# Minibinder variants against a Holdemania DUF1499 protein

The target was the DUF1499 domain-containing protein from Holdemania.

Target sequence: MNMNENIIDQLYRFEGQPEATFAETFASQVKTFSRDVVVYRQRAGDAEVQIITAERYYARTNSATGVTITLFIREREITAYVAVMAGGYGPFNVSWGNYENYLEKVEKLLLSYAFKRIPDAAGVRP

Starting binder sequence: MSEAYRRQVEERIELVSRLIRAENPDPVLADRLVKLAKSMTEIFAESVSEGTPGSAEAVRRAERRHEEEAQ

The two are predicted to dock like this:
């Protein structure tokens, strides 16, 4: 594998009170451009975590690209972490478009709910 | 799964863990959420890396095991 990374990711945040139906509606919308969607929710106290795993098949490369979406839903904010993963076979420069395409679909959806992209200023590198 | 890919997965899990703790000051909730996120991410990443059909089924199986362990 000649790719620098097998995972691309992005963090998003919504500030405000979520619509009561947000978790269900968002997951349903992910299903419109994904297959094999699994939705898991866990509530504890005043917080809820929703984890969505999904795939998208790309016929040009005869391959699937995977995504995980983790939502931290609270009273006045939502944080979304999105990671796009390759089920890697074949040349990586061809599959880069698949990564970018799938991330873009999820990002456009999040932006439509007024989420904002958060820079990678979380300091994950020591 | 390659060693390099496994390290990338671990880095993302550590990032998610920091976010969970920063966003959820209740330590009991944070700990449960970190364990869940880690388990599902590891299993999903492995399934996707291997090109295994039925990634959804593997994730559901991991979810059931996690619920049983939480009792």
């Amino acid at each position: 594998m000649n790719m620098n990374e097998n995972i691309i990711d992005q963090l998003y945040r919504f500030e405000g009170q979520p619509e009561a139906t947000f978790a269900e509606t968002f997951a349903s919308q992910v299903k419109t451009f994904s297959r094999d969607v699994v939705v898991y929710r866990q509530r504890a106290g005043d917080a809820e975590v929703q984890i969505i795993t999904a795939e998208r098949y790309y016929a040009r490369t005869n391959s699937a690209t995977g995504v995980t979406i983790t939502l931290f839903i609270r009273e006045r904010e939502i944080t979304a972490y999105v990671a796009v993963m390759a089920g890697g076979y074949g040349p990586f420069n061809v599959s880069w478009g698949n990564y970018e395409n799938y991330l873009e679909k999820v990002e456009k959806l999040l932006l439509s709910y007024a989420f904002k992209r958060i820079p990678d200023a979380a300091g994950v590198r020591p | 799964m390659s060693e390099a890919y496994r390290r990338q997965v671990e880095e993302r899990i550590e990032l998610v863990s920091r976010l969970i703790r920063a966003e959820n000051p209740d330590p009991v909730l944070a700990d449960r959420l970190v364990k869940l996120a880690k388990s599902m991410t590891e299993i999903f990443a492995e399934s996707v890396s291997e090109g295994t059909p039925g990634s959804a089924e593997a994730v559901r199986r991991a979810e059931r095991r996690h619920e049983e362990e939480a009792q």

All structures and effects on binding described here were computed, not measured.

## Helix 1 and its neighbouring helices

With Leu15Arg in binder helix 1, predicted binding was far stronger than for the starting design, which had no reliable placement on the target. Arg15 formed a salt bridge with target Asp9 and lay against target Tyr81 and Val124. Pairing with the aspartate, which leucine cannot do, probably helped anchor the helix. The substitution was carried forward.

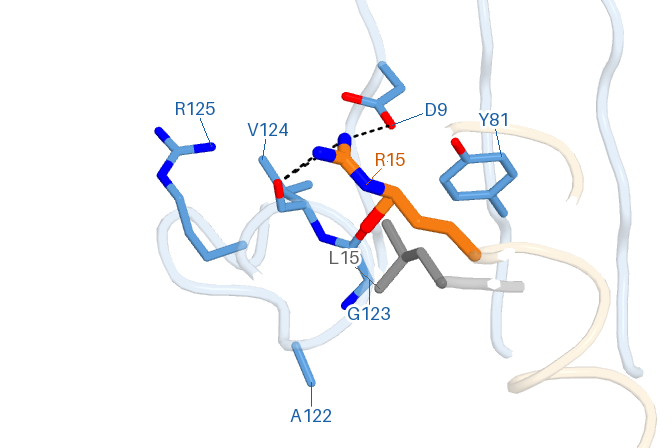
Leu15Arg near target Asp9, Tyr81 and Val124, with the old side chain gray, the new one orange and target residues blue. Here and below, any dashes link polar atoms that lie close in one sampled model; the description keeps to bonds found in a majority of the models.

Predicted binding with Phe44Trp, in helix 2, worsened sharply relative to the best design so far. Phe44 had covered a patch of target strand residues including Thr53, Gly66, Val67 and Met85. The mutant could not be placed reliably, perhaps because the larger indole did not fit there.

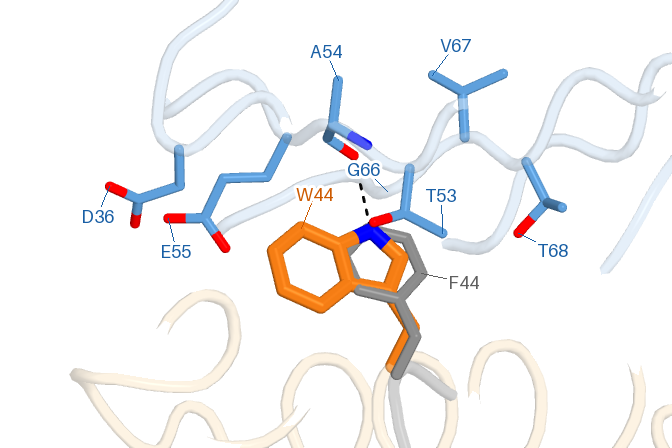
Phe44Trp beside target Thr53, Glu55, Gly66 and Val67.

Scored Leu19Val, in helix 1. Verdict: a predicted loss. Leu19 had touched target Phe72 and Tyr81, whereas valine reached only Phe72. New contacts elsewhere, including a hydrogen bond from binder Glu23 to target Thr79, apparently did not make up for the shorter side chain.

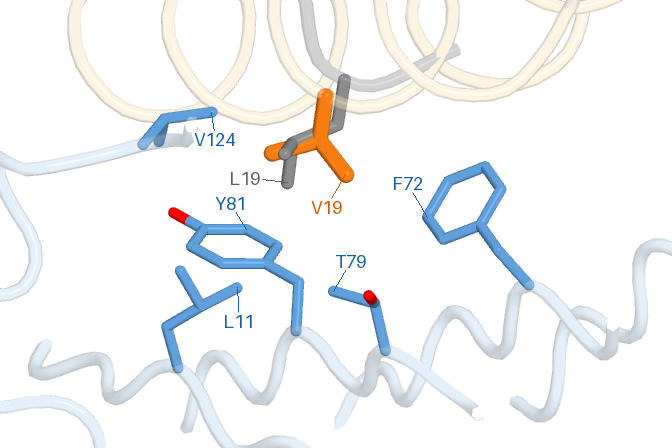
Leu19Val near target Phe72, Thr79 and Tyr81.

In the Tyr5Glu mutant, the binder's modelled hold on the target was far weaker. Tyr5, early in helix 1, had rested against target Asn6 and Ile7; with glutamate, no dependable complex emerged. A charged group may have been a poor replacement for the ring's broad packing surface.

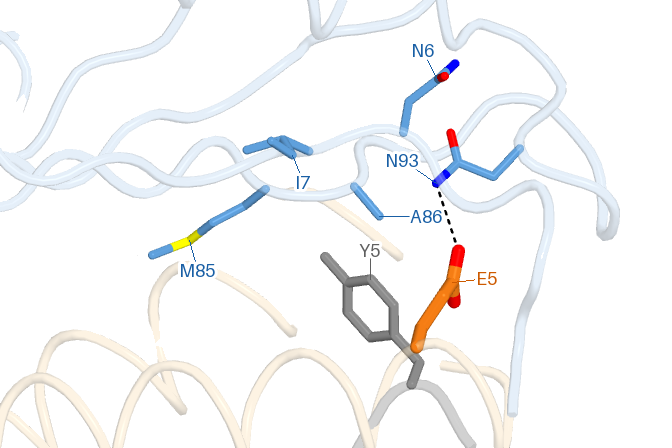
Tyr5Glu beside target Asn6, Ile7 and Ala86.

With Arg60Val in helix 3, computed binding was much weaker than for the best design so far. Arg60 had hydrogen-bonded to the backbone of target Val37 and leaned on target Val38. Valine's side chain lacks both the reach and the donor groups, which may explain why the binder's position became uncertain.

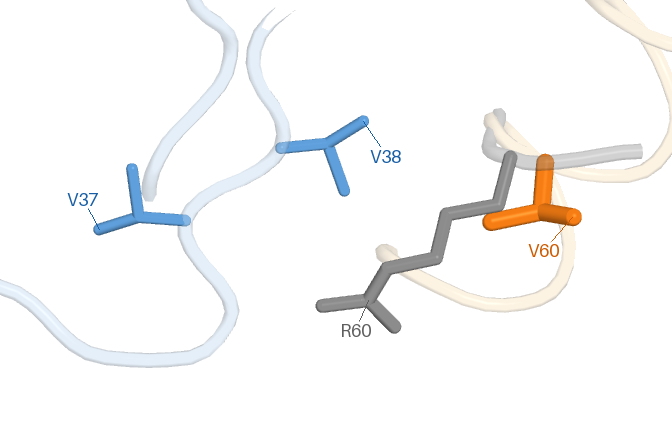
Arg60Val next to target Val37 and Val38.

## Around target Asp9

Predicted binding with Arg12Lys, in helix 1, worsened. Lysine kept the salt bridge to target Asp9 and the packing against target Ile7 and Asp9, but lost arginine's hydrogen bond to the Ile7 backbone. Binder Ser49 gained a hydrogen bond to target Glu5. Positive charge alone seemed not to reproduce what arginine offered.

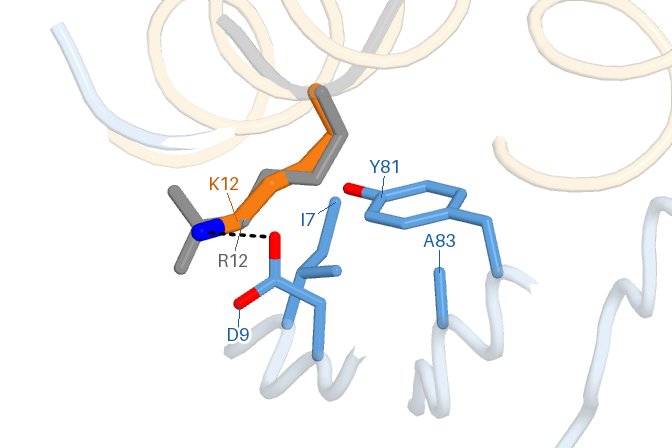
Arg12Lys beside target Ile7 and Asp9.

Scored Arg15Ser. Verdict: a large predicted loss. Arginine had bridged to target Asp9 while touching target Tyr81 and Val124, and the serine mutant had no convincing bound arrangement. With both leucine and serine faring poorly, this position appeared to favor a long, positively charged side chain.

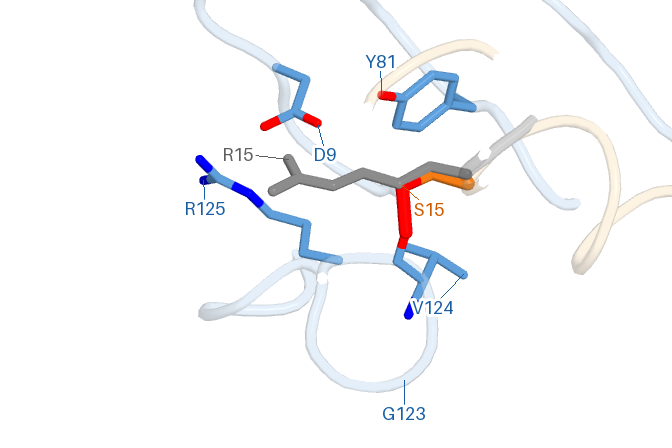
Arg15Ser near target Asp9, Tyr81 and Val124.

In the Arg12Ala mutant, the binder's predicted hold was far weaker. A methyl group could supply neither the salt bridge to target Asp9 nor much packing on target Ile7, both of which lysine had preserved. That plausibly explained the larger setback and the lack of a well-defined complex.

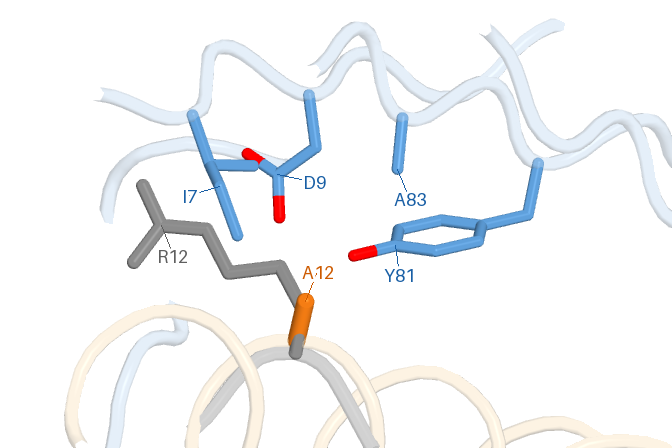
Arg12Ala near target Ile7, Asp9 and Ala83.

## The strand surfaces at target Phe72 and Gly66

With Leu19Ile in place, modelled binding was weaker than for the best design so far. Isoleucine still touched target Phe72 and Tyr81, so those contacts did not explain the decline. As with valine, binder Phe44 lost contact with target Glu55 and binder Val59 met target Thr53, hinting that branching near the backbone shifted the binder's seating.

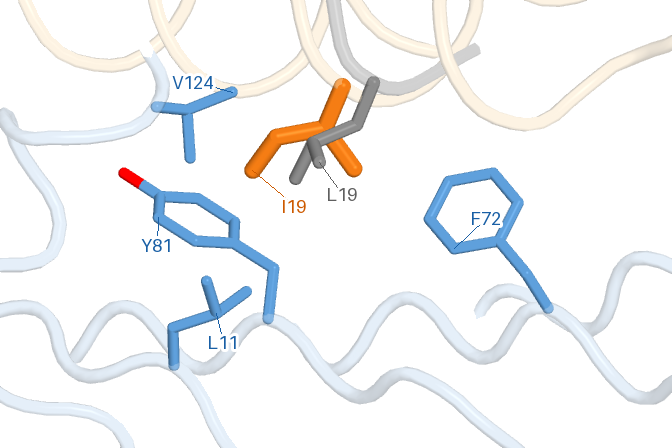
Leu19Ile beside target Leu11, Phe72 and Tyr81.

Computed binding with Val48Ala, in helix 2, worsened greatly. Val48 had sat against target Thr65 and Gly66, and the alanine mutant could not be positioned with confidence. Since glycine offers no side chain, the binder may have needed to supply the bulk at this spot.

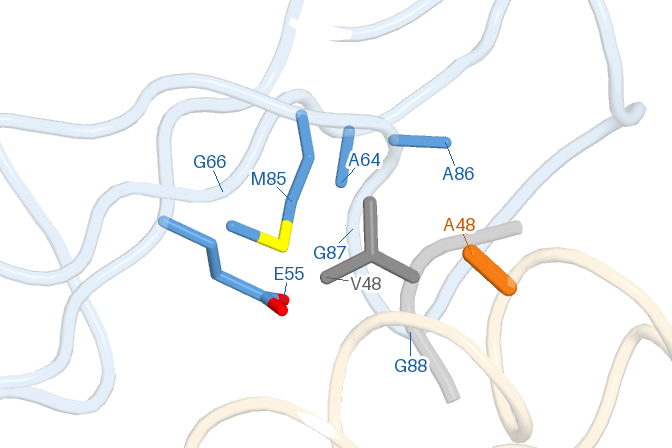
Val48Ala near target Gly66, Met85 and Ala86.

Scored Glu23Asp, in helix 1. Verdict: predicted neutral. Aspartate retained the contact with target Phe72 and the salt bridge to target Arg74. A backbone hydrogen bond to Arg74 and some packing elsewhere disappeared, but so did a close approach to the like charge of target Glu77. These effects may have cancelled, and Glu23 stayed.

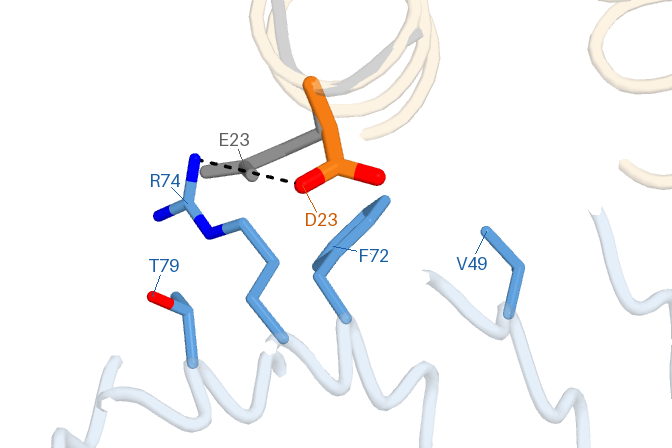
Glu23Asp beside target Phe72 and Arg74.

In the Leu19Gln mutant, the binder's expected hold was much weaker. Leucine had packed against target Phe72 and Tyr81, while glutamine gave no trustworthy placement. A polar amide presumably suited this aromatic patch even less than the differently shaped hydrocarbons of valine and isoleucine.

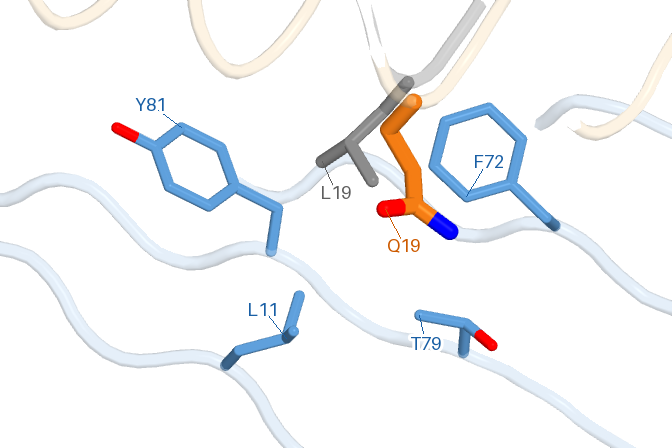
Leu19Gln near target Leu11, Phe72 and Tyr81.

## Target Tyr40 and the Asn6 loop

With Glu63Ile in helix 3, predicted binding was far stronger than for the best design so far. Both side chains lay against target Tyr40, but isoleucine offered the ring a nonpolar surface, probably avoiding the cost of partly burying a charge. Elsewhere, binder Tyr5 traded its contact with target Ile7 for a hydrogen bond to the backbone of target Ala86. Glu63Ile was carried forward alongside Leu15Arg.

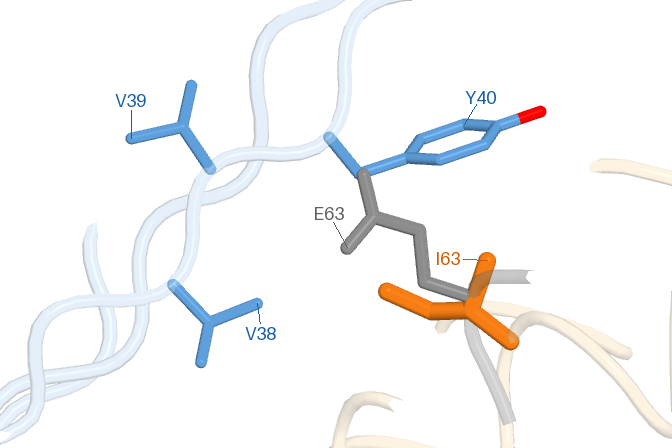
Glu63Ile beside target Val38, Val39 and Tyr40.

Modelled binding with Tyr5Glu, now on the Ile63 background, worsened. Glutamate still touched target Asn6 and added a hydrogen bond to it, but the bond to target Ala86 was gone, as was binder Gln8's bond to Asn6. The penalty was milder than before, possibly because Ile63 helped keep the complex in place.

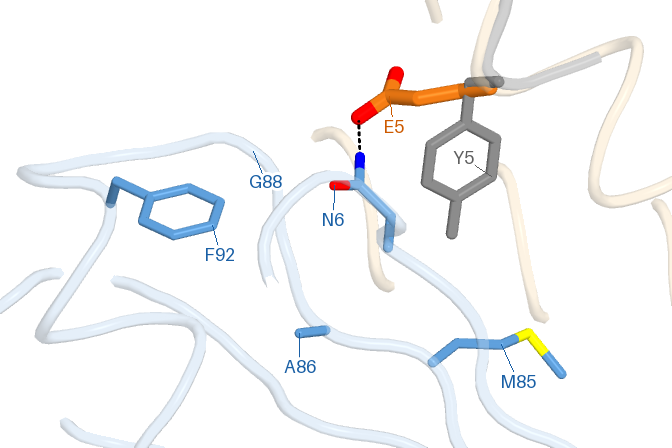
Tyr5Glu near target Asn6, Met85 and Ala86.

## The strands around target Met85

Scored Arg12Tyr. Verdict: neutral in the prediction. Arginine's salt bridges to target Glu5 and Asp9 and its bond to the Ile7 backbone gave way to a hydrogen bond with target Thr68 and packing against target Tyr81, Ala83 and Met85. Other contacts shifted too, with binder Arg15 gaining a hydrogen bond to Tyr81. Unlike lysine or alanine, tyrosine seemed to offset its losses with new partners. Arg12 was retained.

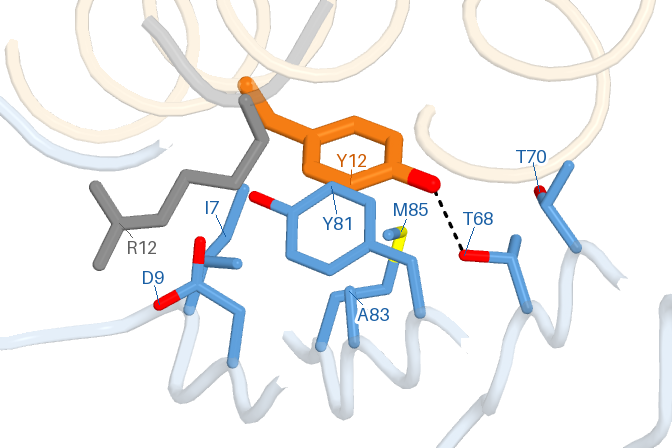
Arg12Tyr among target Asp9, Thr68, Tyr81, Ala83 and Met85.

In the Phe44Leu mutant, the binder's predicted hold was stronger. Leucine kept contact with target Thr53, Gly66, Val67 and Met85, gave up Ala54 and Thr68, and picked up Glu55. Binder Met40 now reached Thr53 and binder Ser55 made a backbone hydrogen bond to Glu55, although binder Arg60 lost its bond to target Val37. Taken with the tryptophan result, this suggested that a smaller hydrophobic residue let helix 2 settle better. The substitution was kept.

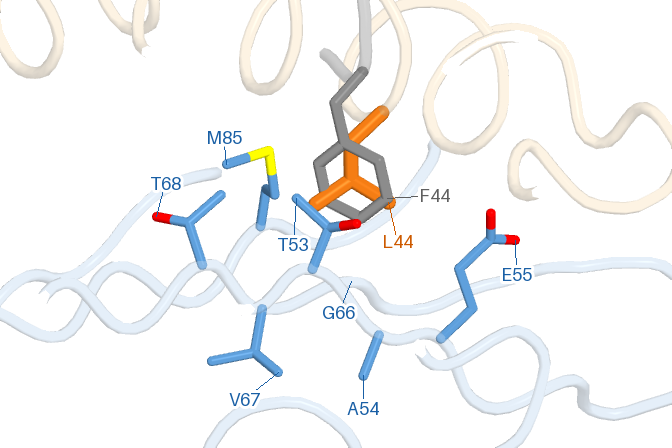
Phe44Leu beside target Thr53, Glu55, Gly66, Val67 and Met85.

## The whole interface

The best design overall combined Leu15Arg, Glu63Ile and Phe44Leu. It was predicted to bind far better than the start, with a confidently modelled interface.

Final binder sequence: MSEAYRRQVEERIERVSRLIRAENPDPVLADRLVKLAKSMTEILAESVSEGTPGSAEAVRRAIRRHEEEAQ

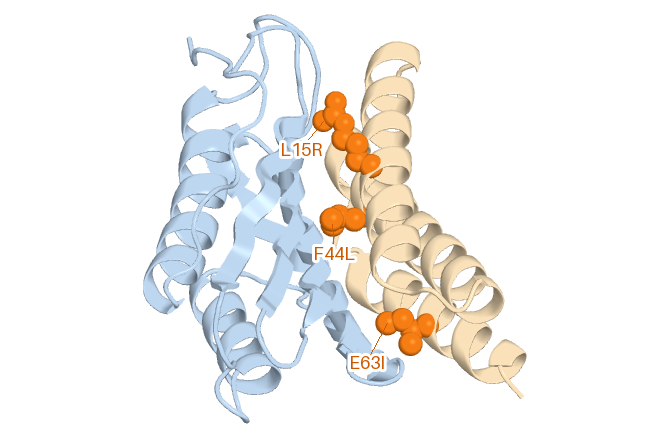
The final complex, with the target pale blue, the binder pale orange and the side chains changed by Leu15Arg, Phe44Leu and Glu63Ile as orange spheres.

On binder helix 1, the predictions favored arginines at positions 12 and 15, facing target Asp9. Tyrosine was a comparable alternative at 12, but lysine and alanine were not, and leucine or serine at 15 cost heavily. They also favored tyrosine over glutamate at 5, and leucine at 19 against target Phe72 and Tyr81. Either acidic residue served at 23, opposite target Arg74.

On helices 2 and 3, they favored medium-sized hydrophobic side chains: leucine at 44 and valine at 48 on the target strands around Gly66 and Met85, and isoleucine at 63 on target Tyr40. Position 60, beside target Val38, did far better with arginine than valine. The choices to avoid, by these predictions, were β-branched or polar residues at 19, excess bulk at 44, shortened side chains at 48 and 60, and a carboxylate against target Tyr40.